# Reading a nanobody interface on a Streptomyces carrier domain, one change at a time

A helical leucine sits at the heart of this site, offering a binder both a hydrophobic side chain and a backbone open to hydrogen bonding. It belongs to our target, a carrier domain-containing protein from Streptomyces, and the binder is a nanobody of 122 residues.

Target sequence: MTFVPELEAPPMTVAEMTEVWTSAFGTAHLGAHDDFFDCGGHSLTAARISQQIEVLTGVRLPALAVFDNPTPAGLTQVVNRTLQHTAGRS

Starting nanobody: EVQLVESGGGVVQPGGSLRLSCAASGFTISKHLTYWYRQAAGIERELIASISAVLYTRYADSVKGRFTISRDNSENTMYLQMNSLRAEDTGLYYCVKKTYSDNLYEEDIDVWGQGTLVTVSS

The two are predicted to dock like this:
Amino acid sequence: MTFVPELEAPPMTVAEMTEVWTSAFGTAHLGAHDDFFDCGGHSLTAARISQQIEVLTGVRLPALAVFDNPTPAGLTQVVNRTLQHTAGRS
Amino acid sequence: EVQLVESGGGVVQPGGSLRLSCAASGFTISKHLTYWYRQAAGIERELIASISAVLYTRYADSVKGRFTISRDNSENTMYLQMNSLRAEDTGLYYCVKKTYSDNLYEEDIDVWGQGTLVTVSS
Repeated sequence: MTFVPELEAPPMTVAEMTEVWTSAFGTAHLGAHDDFFDCGGHSLTAARISQQIEVLTGVRLPALAVFDNPTPAGLTQVVNRTLQHTAGRS
Repeated sequence: EVQLVESGGGVVQPGGSLRLSCAASGFTISKHLTYWYRQAAGIERELIASISAVLYTRYADSVKGRFTISRDNSENTMYLQMNSLRAEDTGLYYCVKKTYSDNLYEEDIDVWGQGTLVTVSS
């Protein structure tokens, strides 16, 4: 019996990110290109999005990252770039 | 009653191995971000490994290639396999659950275990 020394984490999908946003906004209707501010996003919303991303991936994003990448598609790219940096290094 | 209980610490010679366990109760470990920290005497706590809900793992440079974090969801338990142990690995090892506060004005209140002692000595 052995532990797997290097666990693979799949990239976060835009669909998974959209579900994170849906939960944070409390709405059933959100698209991958819907704008955070147009949906009524504020600091608590950004904090909830950041917290759930951290739970799912271990990636810590400041609220500013959500403001600077204000769509599920855009924010997914930021998260996956971060995952590629840490997963490919030792 | 969220609780974490570490076990598996002990005395080992340099180059040896130990496996630490962290038994979780009061929550489902596979749905949370959890960590191993260690603390040597007189030194600040050091985050050494983390495992995410979807099994993304990270390691401090000081332990990469020697330590492996893992999780057994059926036992609700996280593990730390420590190989090629060195004297500087001596310390108290804690497992930690990431927990977020209910409001923006309060610090997050992570849940910590009691710690298990690892001593690496010749």

Every structure and binding outcome here is a computational estimate, and none has been measured. Residues are numbered sequentially along each chain, without an antibody numbering scheme.

That leucine is target L56. In the starting model, the nanobody's CDR2 loop lies along target V55, L56, T57 and G58, while CDR1 meets target E54 and CDR3 reaches toward target Q51, S43 and L44. Each variant makes one change to the parent sequence, meaning the best design up to that point.

## 1. R58N

How does the R58N variant compare with the starting sequence in affinity for the target? It is predicted to outperform it.

In CDR2, binder R58 forms a hydrogen bond to the backbone of target G58. Asparagine gives this up and only grazes target T86. The nanobody also shifts, and its Y100 loses a hydrogen bond to the backbone of target Q51. These losses do not explain the gain, though a shorter, neutral side chain may let the loop settle more comfortably. R58N is carried forward.

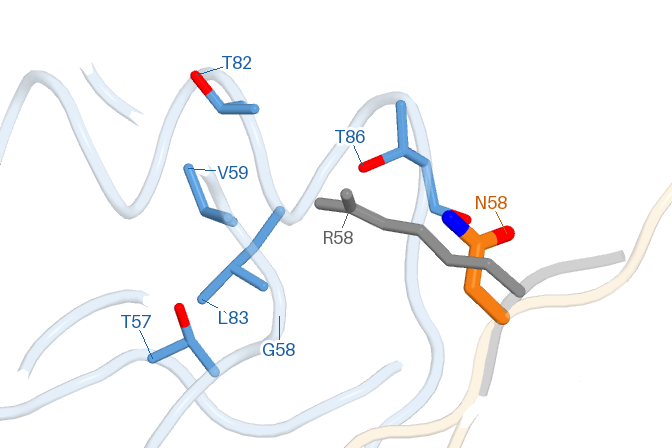
R58N is shown with the old side chain in gray, the new one in orange and target residues, including G58 and T86, in blue. Throughout, dashed lines are the polar contacts of just the one model drawn; the discussion ignores those that don't recur across predictions.

## 2. L33P

How would binding shift if the nanobody took on L33P? It is predicted to weaken sharply.

Binder L33, in CDR1, rests against target E54 and G58. With proline there, the nanobody cannot be placed reliably on the target. Proline has less reach, lacks a backbone NH and restricts the chain, so it may disturb both the contact and the loop's shape. The parent sequence keeps L33.

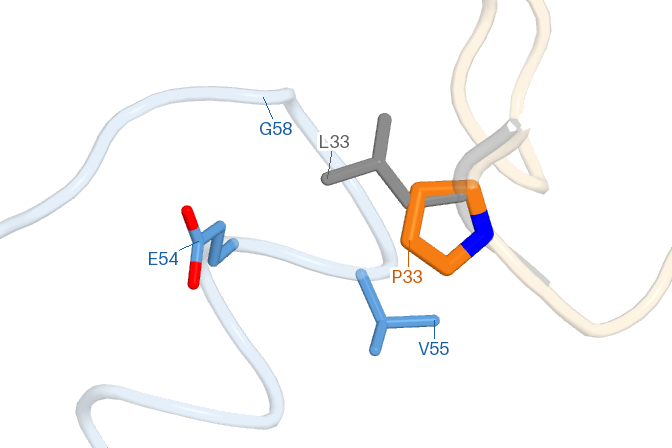
The L33P variant is laid onto the parent's pose beside target E54, V55 and G58.

## 3. A53M

Is the A53M variant an improvement over the parent sequence? No, the prediction is a large step backward.

Binder A53, in CDR2, makes a main-chain hydrogen bond with target V55 and tucks against target V55 and L56. The methionine variant yields no dependable model of the complex. Where backbones approach this closely, a methyl group is plausibly easier to accommodate than a long side chain. Alanine stays.

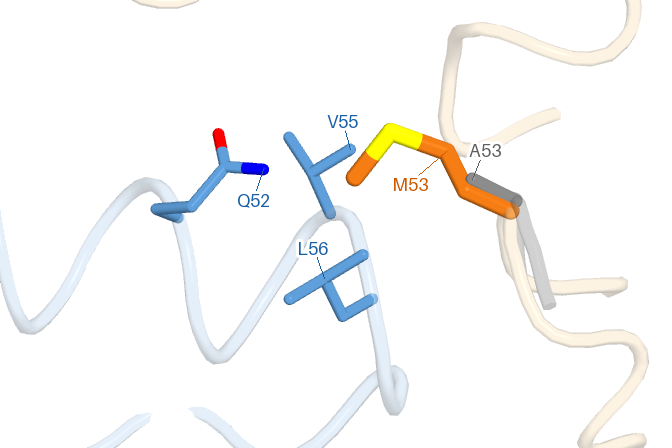
The A53M variant is overlaid on the parent's pose near target Q52, V55 and L56.

## 4. V54Q

How does the V54Q variant measure up to the parent sequence? It comes out ahead in predicted affinity.

Binder V54, in CDR2, leans on target L56. Glutamine keeps that contact and adds a hydrogen bond between the backbones of the same residues, while binder Y100 regains its bond to the backbone of target Q51. The new bond at position 54 does not use glutamine's side-chain amide, so the benefit may come from removing valine's branch next to the main chain. V54Q joins R58N in the parent sequence.

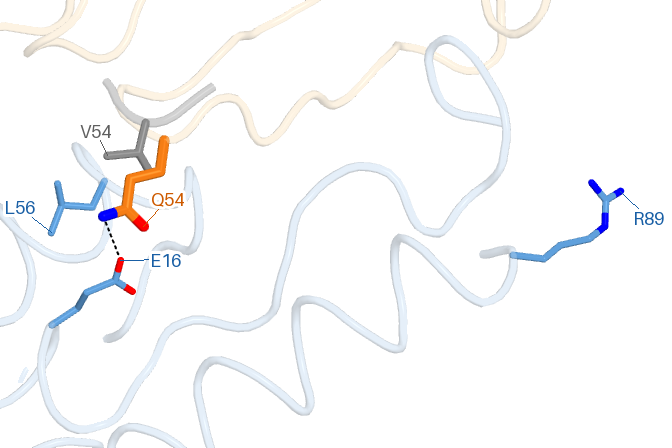
V54Q is shown with target E16, L56 and R89.

## 5. Y56T

What happens to binding if the nanobody takes on Y56T? It is expected to become much weaker.

Binder Y56 extends from CDR2 to lie against target A9, P10, T57 and L83, and it hydrogen-bonds to the backbone of target P10 and M12. Threonine retains only the contact with target T57. It too has a hydroxyl, but presumably cannot deliver it to that loop without the length of the ring. The change is dropped.

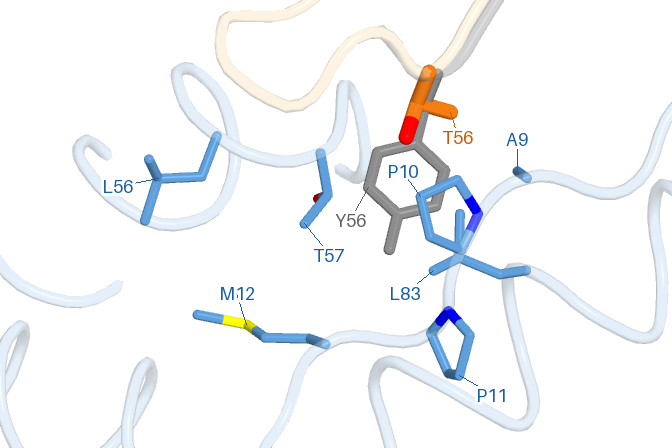
Y56T is shown among target A9, P10, M12, T57 and L83.

## 6. Y56V

Does the Y56V variant improve on the parent sequence? No, it is a step backward in modelled binding.

Valine touches target T57 and L83, but loses tyrosine's contacts with target A9, P10 and M12. A small hydrophobic side chain seems able to do the nearby part of tyrosine's job while leaving the target's N-terminal loop unengaged. Binder Y56 remains.

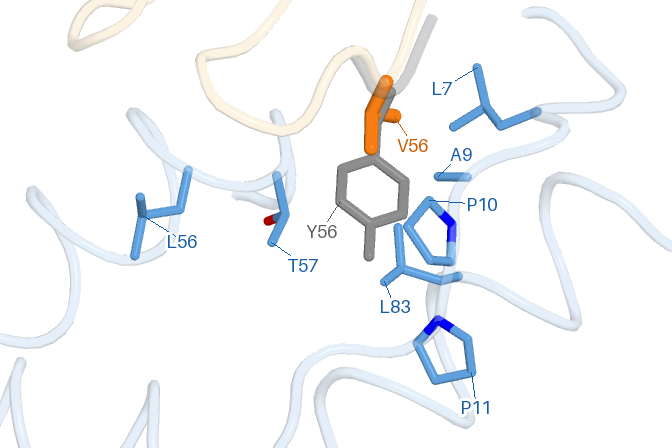
Y56V is shown with target A9, P10, T57 and L83.

## 7. N58R

Where does the N58R variant stand against the parent sequence? Its predicted affinity falls far short.

Binder N58 only brushes target T86, yet restoring arginine leaves the nanobody without a convincing placement. Arginine is accommodated in the starting design, which has valine at position 54, so its effect may depend on its neighbors. Both comparisons favor asparagine, perhaps because arginine's length or charge suits this spot poorly. N58 is retained.

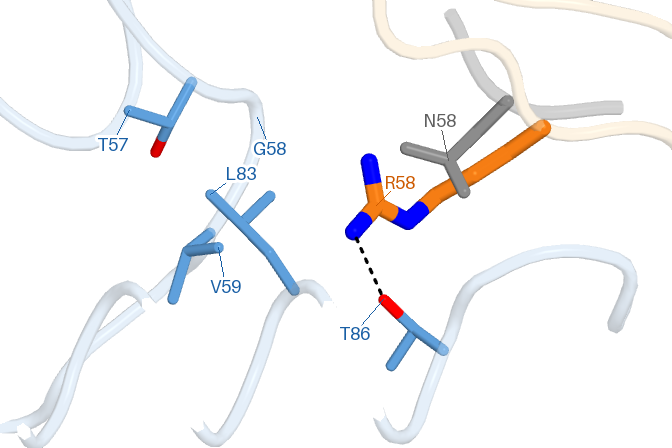
N58R is shown near target T57, G58, L83 and T86.

## 8. Q54L

How would binding respond to Q54L? According to the prediction, it would strengthen.

Like glutamine, binder L54 sits against target L56 and shares a main-chain hydrogen bond with it. Its backbone now also bonds to target R89. Next door, binder L55 gains contact and a backbone pairing with target S90, and binder Y56 picks up target A87.

Leucine shares glutamine's lack of a branch next to the main chain, and its hydrophobic tip is a natural partner for another leucine. That combination may seat CDR2 where it can engage the target's C-terminal tail. Q54L is carried forward alongside R58N.

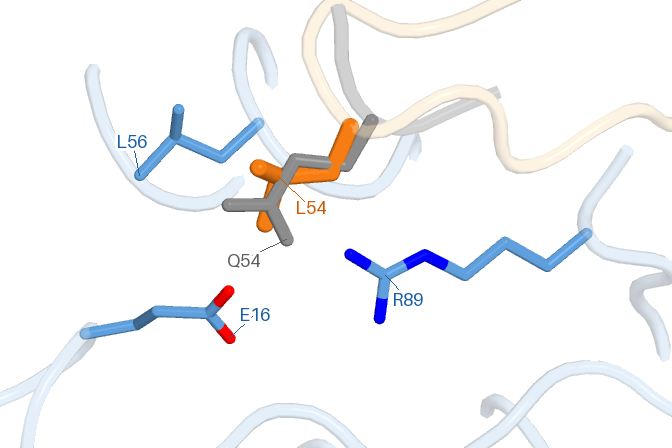
Q54L is shown with target E16, L56 and R89.

## 9. S52R

Is the S52R variant a better binder than the parent sequence? No, it is computed to be a major setback.

Binder S52, in CDR2, hydrogen-bonds to the backbone of target L56 and nestles against target T57. With arginine, no trustworthy arrangement of the complex emerges. Arginine can also donate hydrogen bonds, but it is probably too long for a space that suits serine. The parent sequence keeps S52.

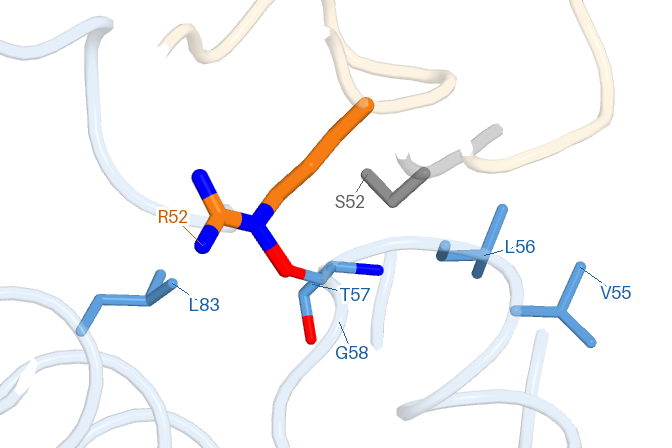
S52R is shown beside target V55, L56, T57 and G58.

## 10. Y56R

How does the Y56R variant compare with the parent sequence? It falls well below it in predicted affinity.

Arginine still reaches target A9, T57 and L83, but lacks tyrosine's hydrogen bonds to target P10, M12 and R89 and its packing against target A87 and R89. The nanobody moves: its L54 gains contact with target E16 but loses the bond to target R89, and its L55 lets go of target S90. Length alone apparently cannot replace a rigid ring tipped with a hydroxyl. The change is not kept.

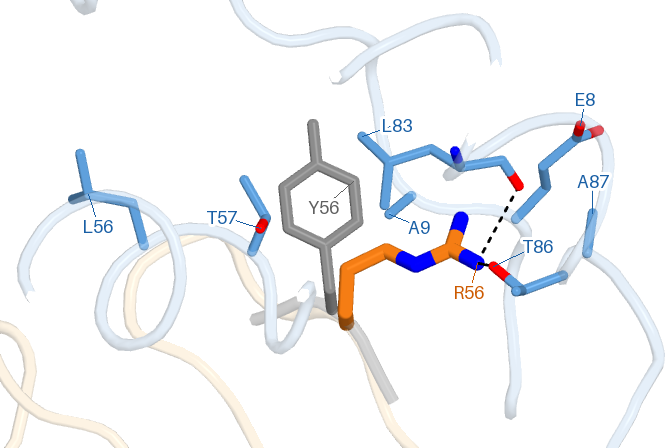
Y56R is shown among target A9, T57, L83 and A87.

## 11. A53L

Which way would binding move with A53L? It is predicted to weaken greatly.

Leucine preserves alanine's main-chain hydrogen bond with target V55 and its contacts with target V55 and L56, so the contacts do not explain the loss. Crowding against the target helix is one possibility. Binder A53 stays in place.

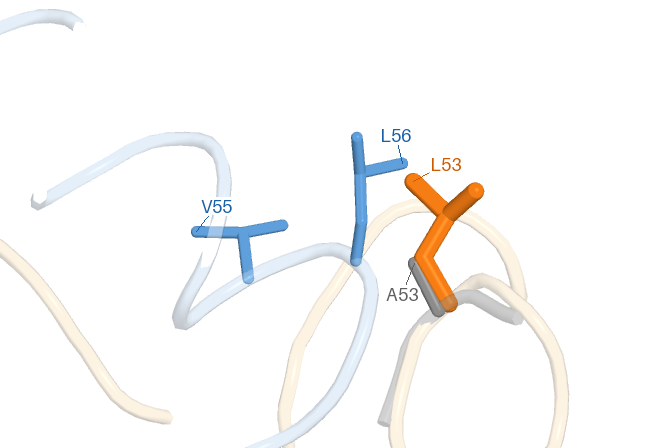
A53L is shown against target V55 and L56.

## 12. N58L

Is the N58L variant an advance on the parent sequence? No, its predicted binding is on par.

In the current parent, binder N58 lies against target A87. Leucine meets target T86 instead, and binder T57 loses a hydrogen bond to the backbone of target G88. Position 58 appears to accept a medium-sized neutral residue whether it is polar or hydrophobic. Asparagine remains in the parent sequence.

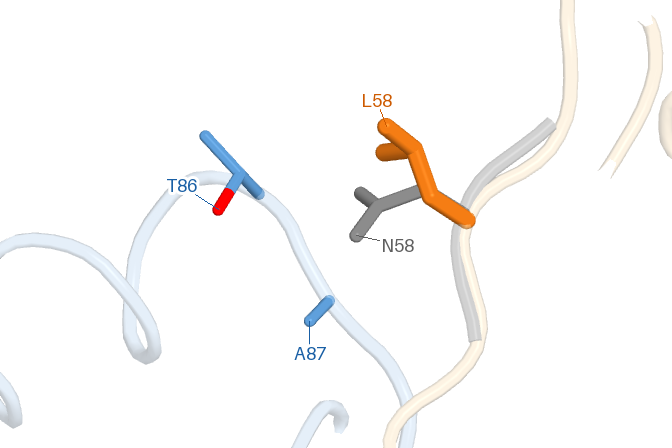
N58L is shown next to target T86 and A87.

## 13. L33F

How does the L33F variant fare against the parent sequence? It trails far behind in computed affinity.

Binder L33 now fits against target E54, V55 and G58, whereas phenylalanine touches only G58 and the nanobody shifts position. Binder K98 no longer sits close to the similarly charged target R60, but any relief fails to compensate. The broad, flat ring probably fits the end of this helix less well than leucine, which is retained.

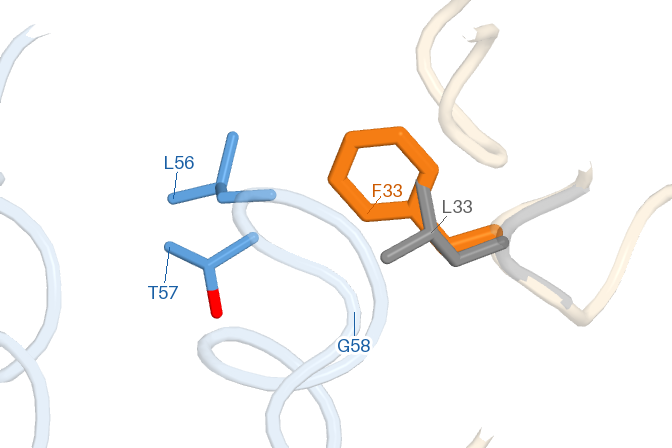
L33F is shown near target L56, T57 and G58, with the parent nanobody laid onto the variant's pose.

## 14. S52K

What would S52K do to binding? The model points to a steep loss.

Serine's hydrogen bond to the backbone of target L56 and its contact with target T57 have no clear replacement, because the lysine variant's placement is too uncertain to read. The result echoes S52R. Both replacements are long and positively charged, so size, charge or both could be responsible. Binder S52 is kept.

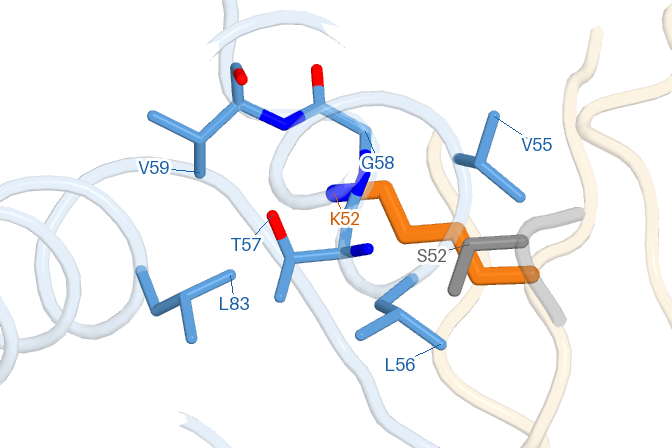
The S52K variant is laid onto the parent's pose beside target L56, T57 and G58.

## 15. A53M

Is A53M an improvement now that the parent sequence carries L54? No, it is again a predicted step backward.

This time methionine can be modelled at the interface, where it keeps alanine's backbone bond with target V55 and its contacts with target V55 and L56. Binder L54 gains contact with target E16, and binder K98 is no longer near target R60. None of this accounts for the decline. The penalty is milder than in variant 3, suggesting that the surrounding loop affects the cost of a change. Alanine stays.

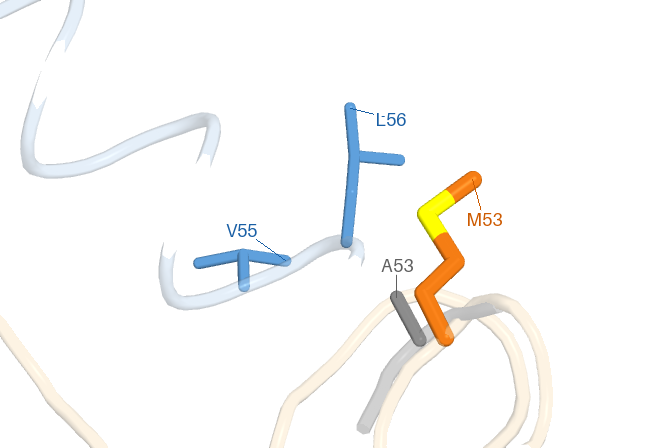
A53M is shown against target V55 and L56.

## 16. A53Y

How does the affinity of the A53Y variant compare with that of the parent sequence? It is predicted to fall short.

Tyrosine also keeps the main-chain bond with target V55 and rests on target V55 and L56, so the contacts again offer no explanation. Methionine, leucine and tyrosine all rank below alanine, which suggests a preference for a small residue, although the penalty does not grow steadily with size. The parent sequence is unchanged.

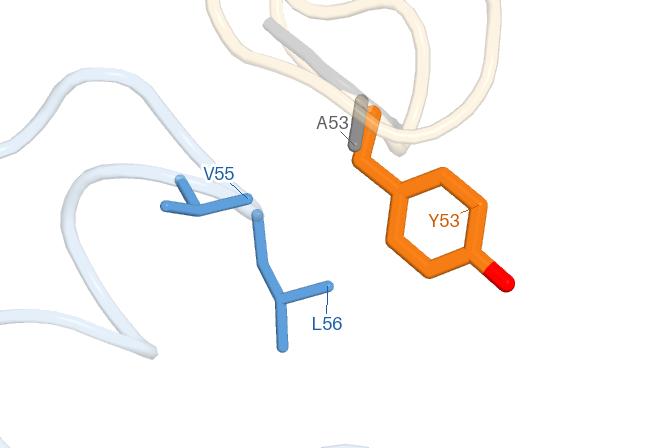
A53Y is shown beside target V55 and L56.

## 17. T57I

How would binding shift if the nanobody took on T57I? It is expected to stay about the same.

The binder's T57, in CDR2, hydrogen-bonds to the backbone of target G88 through its main chain and its side chain. Isoleucine loses these bonds and touches target V4 instead. The hydrophobic contact may offset the loss, or bonds to this end of the target may be worth little. Threonine is retained.

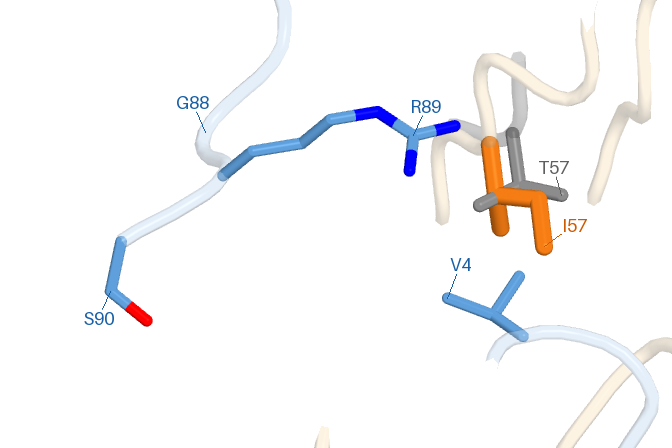
The binder's T57I change is shown with target V4, G88, R89 and S90.

## 18. L104F

Does the L104F variant bind better than the parent sequence? No, the two are about level in the prediction.

Binder L104, in CDR3, lies against target S43 and L44, while phenylalanine meets target A47 instead. Trading one helical contact for another at no clear cost suggests some freedom in the shape of a hydrophobic residue here. The parent sequence keeps L104.

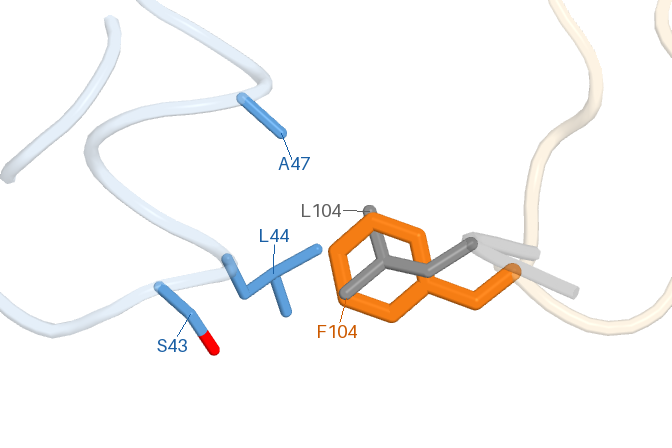
L104F is shown with target S43, L44 and A47.

## 19. Y56W

Where does the Y56W variant rank against the parent sequence? Its modelled affinity is lower.

Tryptophan covers target A9, P10, P11, T57, L83 and R89, much of it surface that tyrosine also meets. It loses the contact with target A87, however, and the hydrogen bonds to target P10, M12 and R89. Broad aromatic contact thus seems insufficient without tyrosine's shape and polar bonds. Binder Y56 stays.

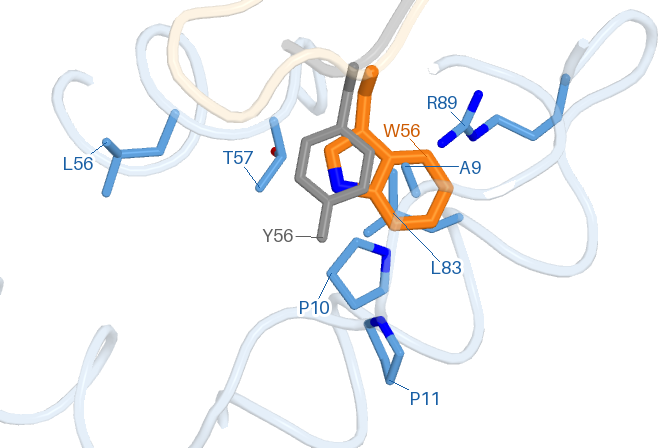
Y56W is shown among target A9, P10, P11, T57, L83 and R89.

## What this target wants from a binder

The best design overall is variant 8, which differs from the start by V54L and R58N. It is predicted to bind far better than the starting nanobody, and its interface is modelled with confidence.

Final nanobody: EVQLVESGGGVVQPGGSLRLSCAASGFTISKHLTYWYRQAAGIERELIASISALLYTNYADSVKGRFTISRDNSENTMYLQMNSLRAEDTGLYYCVKKTYSDNLYEEDIDVWGQGTLVTVSS

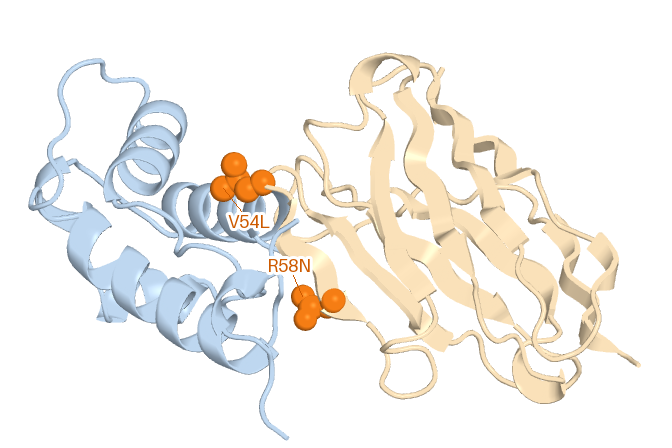
The final complex is shown with the target in pale blue, the binder in pale orange and the side chains that differ from the start as orange spheres.

The predictions favor an interface carried by CDR2, whose backbone pairs with target V55 and L56 and with the target's tail from G88 to S90. At binder position 56 they favor tyrosine, which bridges the target's N-terminal loop and C-terminal region and outranks threonine, valine, arginine and tryptophan. They prefer small residues at binder positions 52 and 53: serine to bond with the backbone of target L56, and alanine to sit against the helix. At binder position 54, leucine ranks above glutamine and glutamine above valine, suggesting a hydrophobic side chain that branches away from the backbone.

Binder position 58 does best with a neutral residue of moderate size, such as asparagine or leucine, and position 33 with leucine against target E54, V55 and G58. In CDR3, binder Y100 engages target Q51, E54 and V55, though no variant tests its importance. There is some latitude at binder positions 57 and 104, where isoleucine and phenylalanine, respectively, leave predicted binding about the same.

The predictions argue against long, positively charged side chains at binder position 52, arginine at 58, bulky residues at 53, proline or phenylalanine at 33, and giving up the tyrosine at 56.